Scientist: The surface this binder covers on Glutaredoxin-1 from Neocopepoda is a patch of aromatic side chains, proline and loop backbone, bordered by charged residues.

The target sequence is: MTNKDKSYVEGQIKSKKVFVISKTYCPFATKAKDVLKKYDISPENIEILEIDGSEFCEEIQDYMKSLTGARTVPRVFIGGECIGGGSETESLHKSKKLEPMLKNVGAI

The starting design, an 88-residue minibinder, is: NEDEELEELERIARYLARQLRRLKRKFRRNPRAGRYAGRIRRIERRFRRVVRAIARGEGPFLALVRAEERIYQDIDDIKAAIDKLERQ

Modelled complex:
């Protein structure tokens, strides 16, 4: 069983075409996930990590602060680059920029 | 559509209201957290302005969502700072 700690998160950012740090009941995280669902991303290309209840939750949030400038969820990564949170994800979708990003990294 | 957008803004506002109440309880329980009083008051003022804008149908949806996200970030930053004081 793999610990889903800071090292795991770092690895997923580097290896997954889409990676999302989330909390189950956060409405901003729910928005980002709902937007991404519209694109039929293959399961092997996306990983969503729910960190609420994890013993590594604060460690991961502190790492997100240092890496991206914000510790709150969601943190959405496409091709290893943080695109931001829920509002940024929705903005890219509504402006039709999200689909090209996903295609560019091969997620769809 | 506008109805779904309004419902989303209101859902987020209710979530933020709960988070702000929790922050204020945490603040009141920690006598060393006084340095955050001004920041908490400013967050409350900004939150009230956003709630009023939602109720009045003012401003673009994405601008209001971004304002709500910033409030959430500020609440979480202060919560994390107070948590660190409690561990000292």

Colleague: The binder lays helices 1 and 3 across that patch, around the target's Pro27 and Phe28. All the structures and binding outcomes we discuss are computed predictions, not measurements.

Scientist: True or false: with E5Q, the binder no longer binds as well as the starting design.

Colleague: False; it is predicted to bind about as well. Glu5, in binder helix 1, forms a salt bridge with target Lys94, which glutamine only grazes. That charge pair seems dispensable, but the starting design remains the running best.

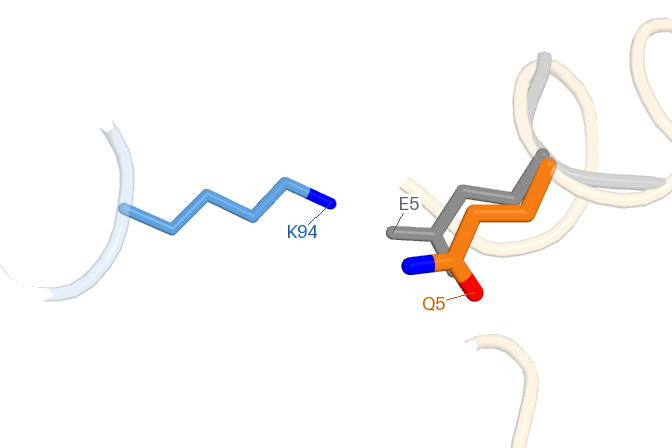
E5Q beside target Lys94, with the old side chain gray, the new one orange and target residues blue. Each close-up shows one of several predicted models, with close polar atoms joined by dashes; the description keeps to bonds found in a majority of the models.

Scientist: Is F61L, in helix 3, good or bad for binding?

Colleague: Bad, in the prediction. Binder Phe61 lightly touches target Glu90 and Lys94, while leucine makes no lasting contact. The smaller side chain may not reach that target helix, so phenylalanine stays.

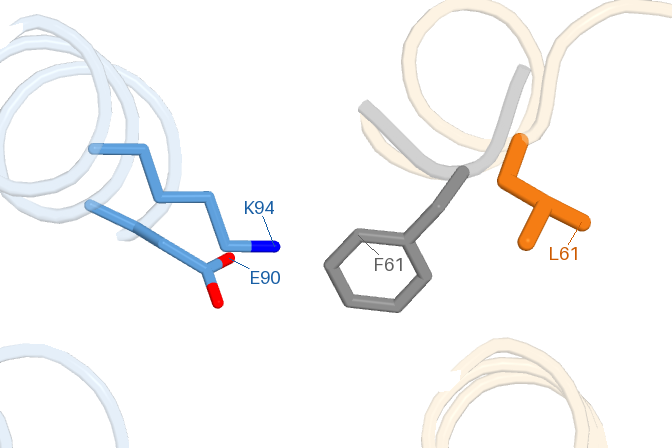
F61L with target Glu90 and Lys94.

Scientist: Is the R87K variant likely to gain or lose affinity?

Colleague: Likely neither; predicted affinity holds. At the end of binder helix 3, lysine keeps arginine's positive charge and its salt bridge to target Glu58. The running best is unchanged.

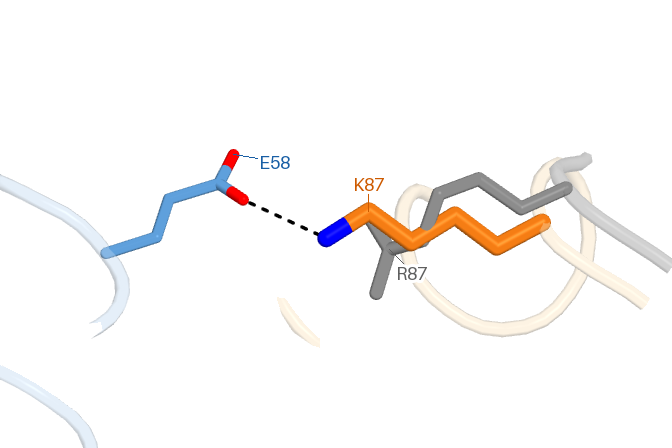
R87K with target Glu58.

Scientist: True or false: D77Y weakens binding relative to the running best.

Colleague: True, as modelled. Asp77 in binder helix 3 brushes target Lys65 and Arg71, whereas tyrosine finds no steady partner. An acid may suit those positive neighbours better. Binder Tyr72 gains a hydrogen bond to the backbone of target Val73, but the substitution is dropped.

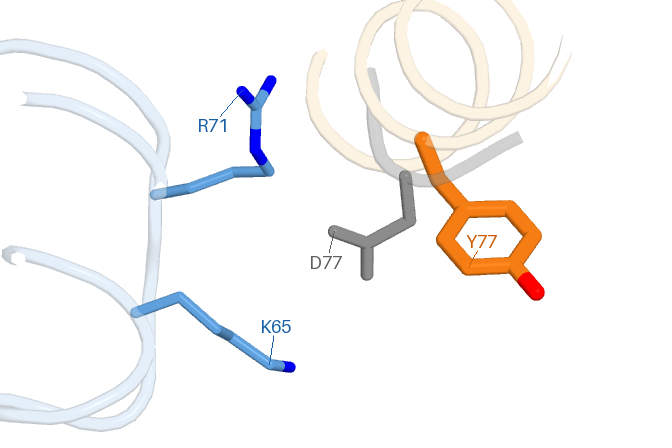
D77Y with target Lys65 and Arg71.

Scientist: Good or bad for binding: D76Q, next door?

Colleague: Neither, by prediction. Glutamine gives up binder Asp76's salt bridge with target Arg71 but still rests against target Thr72. The bridge appears to matter little, and the running best stands.

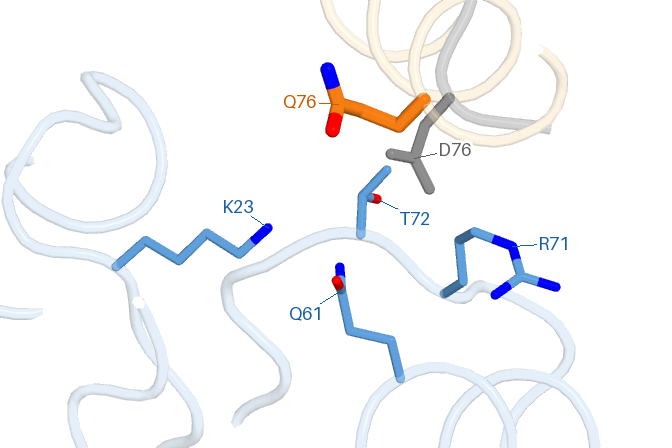
D76Q with target Arg71 and Thr72.

Scientist: Assess a step combining Y15R, E68Q and E69Q.

Colleague: It is expected to lose a great deal of affinity and is set aside. In the running best, Tyr15 lies against target Pro27 and Glu68 grazes target Phe28. Binder Glu69 also meets Phe28 and hydrogen-bonds to target Ser87 and the Gly86 backbone. The variant cannot be placed reliably, and no single substitution can take the blame.

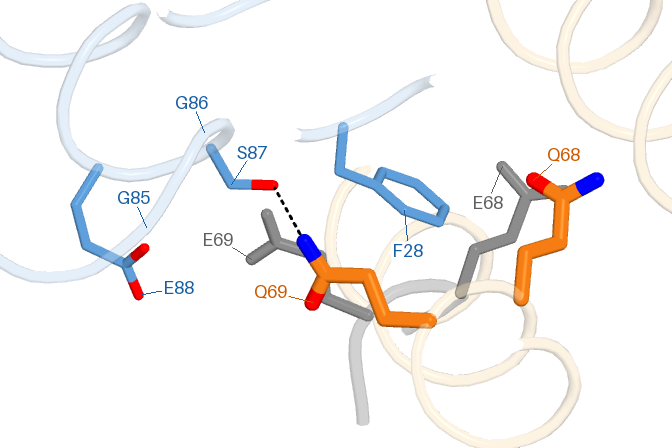
E69Q and E68Q with target Phe28, Gly86 and Ser87.

Scientist: True or false: with Y72R, the binder falls short of the running best.

Colleague: True; predicted binding is far weaker. Tyr72 in binder helix 3 sits against target Cys26, Phe28 and Thr72, and with arginine no dependable binding arrangement emerges. A flexible, charged chain probably replaces a ring poorly on this largely nonpolar spot. Tyrosine stays.

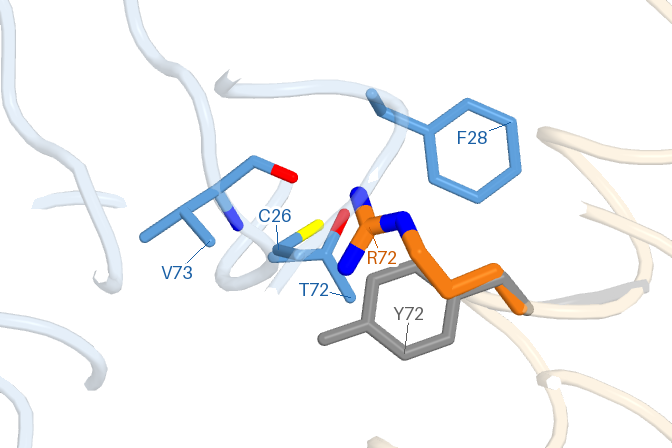
Y72R, overlaid on the earlier design's pose, with target Cys26, Phe28 and Thr72.

Scientist: Is D76E good or bad for binding?

Colleague: Good, the prediction says, and it becomes the running best. Glutamate keeps the contact with target Thr72 and packs against target Arg71 in place of aspartate's salt bridge. Extra reach may help, though the similarly long glutamine brings no gain, so charge probably contributes too. Binder Lys84 also comes near Arg71, an apparently tolerable meeting of like charges.

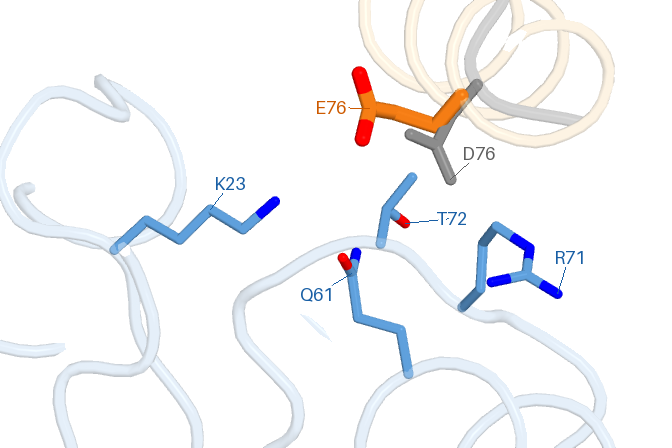
D76E with target Arg71 and Thr72.

Scientist: Would Y15D gain or lose affinity on that background?

Colleague: A large loss is predicted, so it is discarded. Tyr15 in binder helix 1 now covers target Cys26 and Pro27, while aspartate holds no contact, and binder Glu76 loses its packing against target Arg71. A short, charged group seems ill suited to that nonpolar surface.

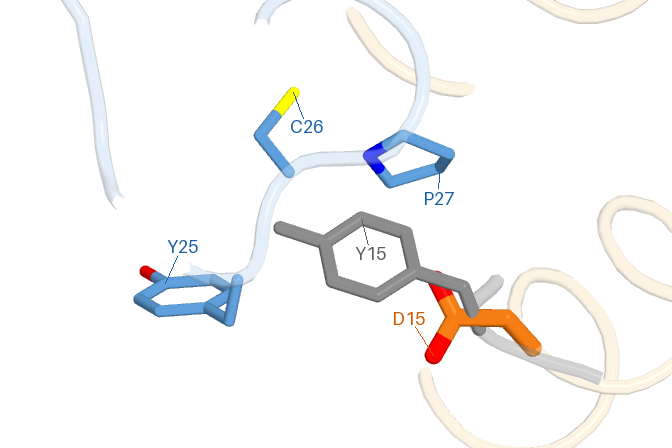
Y15D with target Tyr25, Cys26 and Pro27.

Scientist: True or false: R87N binds less well than the running best.

Colleague: False; computed binding is about the same. Asparagine loses the salt bridge to target Glu58, which suggests that this outlying pair adds little. The running best keeps Arg87.

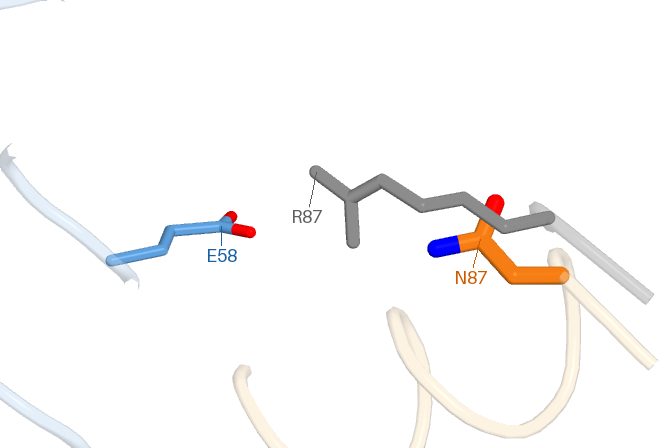
R87N with target Glu58.

Scientist: Good or bad for binding: F61W?

Colleague: Bad, as modelled, so the binder keeps Phe61. Tryptophan presses against target Glu90, which phenylalanine only brushes, but binder Glu76 no longer packs against target Arg71. The bulkier ring may shift how helix 3 sits.

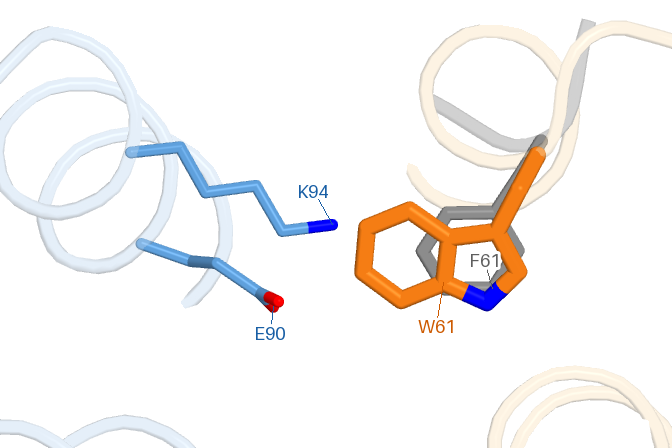
F61W with target Glu90 and Lys94.

Scientist: Assess whether E68R is likely to gain or lose affinity.

Colleague: It is predicted to lose affinity and is not kept. From binder helix 3, both glutamate and arginine just skim target Phe28. The charge reverses, but the contacts don't explain the loss.

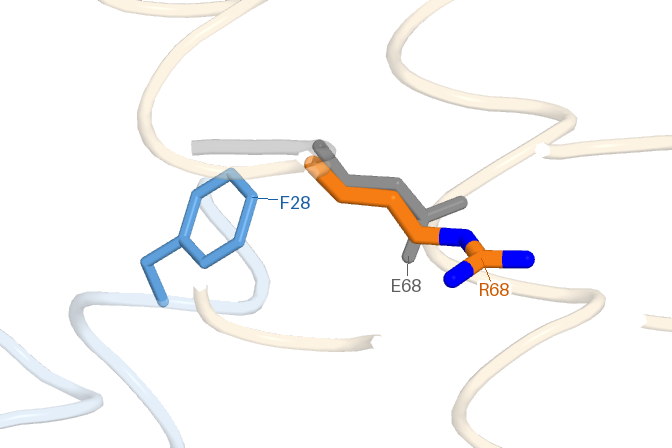
E68R with target Phe28.

Scientist: True or false: with Y15W, the binder no longer matches the running best.

Colleague: False; it is predicted to bind far better and becomes the running best. Tryptophan keeps tyrosine's contacts with target Cys26 and Pro27, adds packing against target Tyr25 and hydrogen-bonds to that residue's backbone. Its indole offers both a broad face and an NH donor, which plausibly explains the gain.

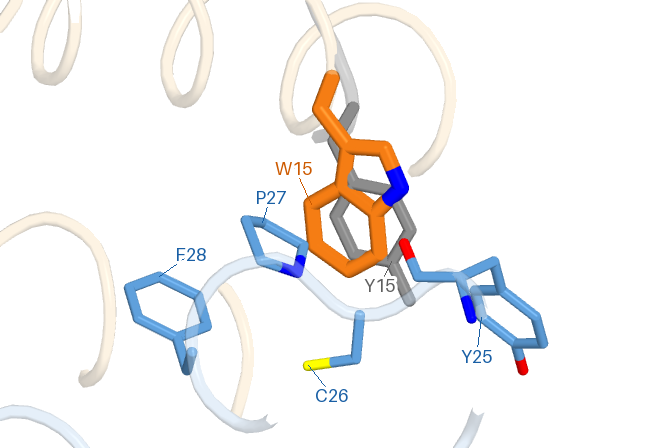
Y15W with target Tyr25, Cys26 and Pro27.

Scientist: Are W15F, R66E and Y72N together good or bad for binding?

Colleague: Bad, by prediction, and none is kept. Binder Phe15 touches target Tyr25 and Pro27 but loses Cys26 and the hydrogen bond. Binder Arg66 grazes target Ser87 and Ser91, and glutamate only Ser87. Binder Asn72 retains target Phe28 but loses Cys26 and Thr72. Reduced aromatic coverage is a plausible cause, though this step cannot separate the effects.

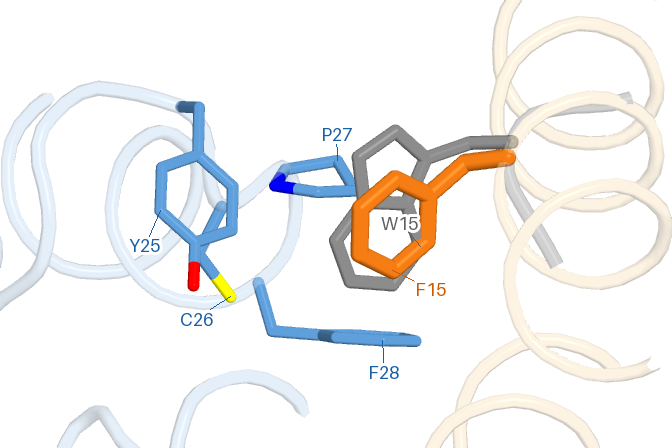
W15F with target Tyr25, Cys26 and Pro27.

Scientist: Is E69D likely to gain or lose affinity?

Colleague: A loss is expected, so Glu69 stays in binder helix 3. Aspartate still meets target Phe28 and hydrogen-bonds to target Ser87, but the bonds to the Gly86 and Ser87 backbone disappear. It is probably too short to reach them. Binder Asp69 and Val65 gain packing against Ser87, while binder Phe61 and Leu62 lose theirs against target Glu90 and Lys94, respectively.

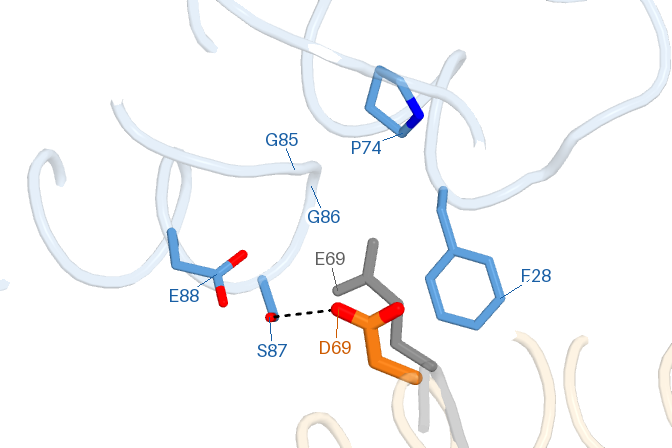
E69D with target Phe28, Gly86 and Ser87.

Scientist: True or false: Y72K weakens binding relative to the running best.

Colleague: True, and by a large predicted margin, so it is dropped. Tyrosine lies against target Cys26, Phe28 and Thr72, while the lysine variant has no trustworthy placement. As with arginine, a long, positive side chain seems a poor fit there.

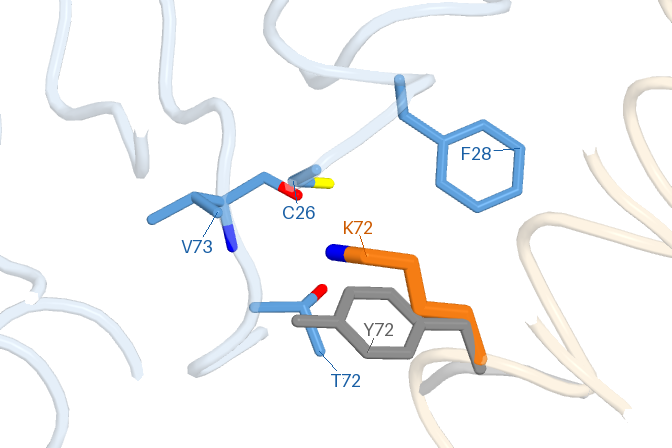
Y72K, overlaid on the earlier design's pose, with target Cys26, Phe28 and Thr72.

Scientist: Good or bad for binding: E4A, V65L and R66A together?

Colleague: Good, as computed, and all three join the running best. Binder position 4, in helix 1, has no steady target contact either way. In helix 3, Val65 only skims target Phe28 and Ser87, whereas leucine packs against both and against Glu90. Binder Ala66 still grazes Ser87 but no longer Ser91. Binder Phe61 also settles against target Lys94, and binder Glu69 against target Gly85. Leucine may fill a gap, but its effect is not isolated.

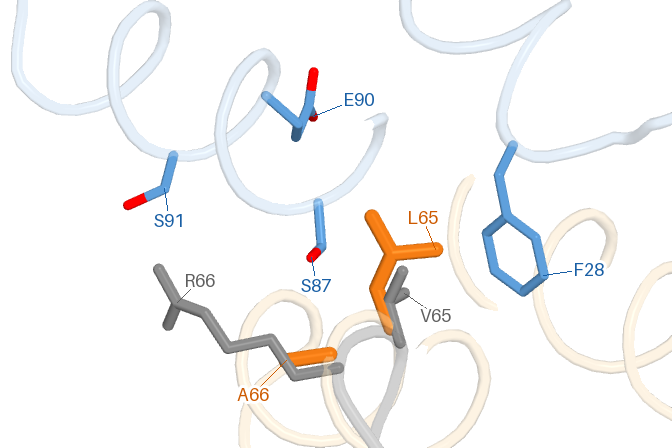
V65L and R66A with target Phe28, Ser87, Glu90 and Ser91.

Scientist: Assess whether W15V is likely to gain or lose affinity.

Colleague: It is predicted to lose affinity, so tryptophan stays. Valine reaches only target Pro27, giving up Tyr25, Cys26 and the backbone hydrogen bond, and binder Asp77 loses a salt bridge with target Lys65. Being nonpolar seems insufficient without tryptophan's reach.

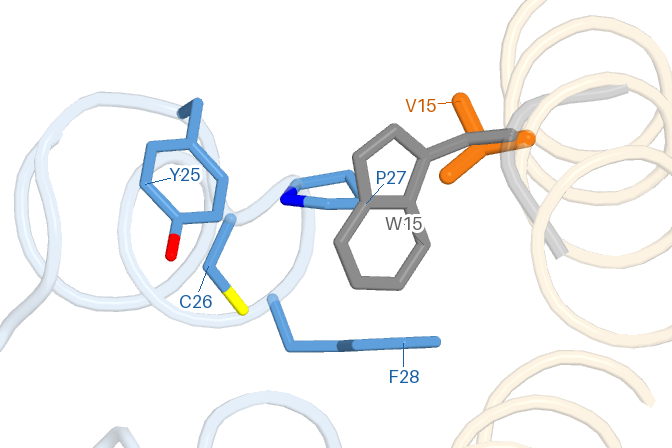
W15V with target Tyr25, Cys26 and Pro27.

Scientist: Which design is best overall?

Colleague: The one carrying E4A, Y15W, V65L, R66A and D76E. It is predicted to bind far better than the start, with a confidently modelled interface.

Its sequence is: NEDAELEELERIARWLARQLRRLKRKFRRNPRAGRYAGRIRRIERRFRRVVRAIARGEGPFLALLAAEERIYQDIEDIKAAIDKLERQ

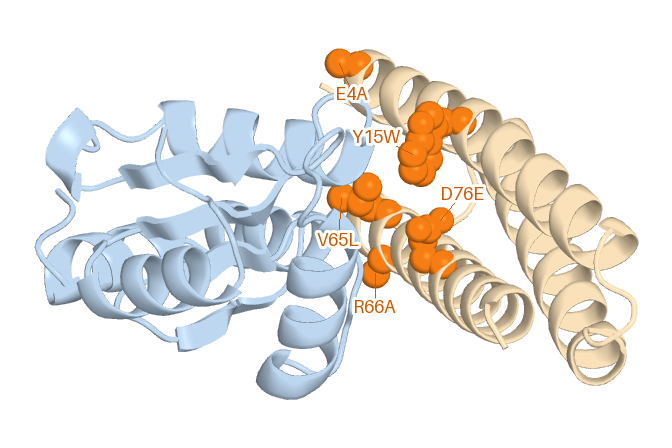
The final complex, with the target pale blue, the binder pale orange and side chains that differ from the start as orange spheres.

Scientist: So what does this target want from a binder?

Colleague: The predictions favor aromatic cover for the target's Tyr25 to Phe28 stretch: tryptophan at binder position 15, with its backbone hydrogen bond, and tyrosine at 72. They favor glutamate over aspartate at binder positions 69 and 76, reaching the target's Gly86 and Ser87 backbone and packing near its Arg71 and Thr72, respectively. The binder does well to keep Phe61, Glu68 and Asp77, and Leu65 is favored in company with Ala4 and Ala66.

The outlying salt bridges from binder positions 5 and 87 each look optional. The predictions advise against small or acidic side chains at 15, positive ones at 68 or 72, a shorter acid at 69, tyrosine at 77, and either leucine or tryptophan at 61.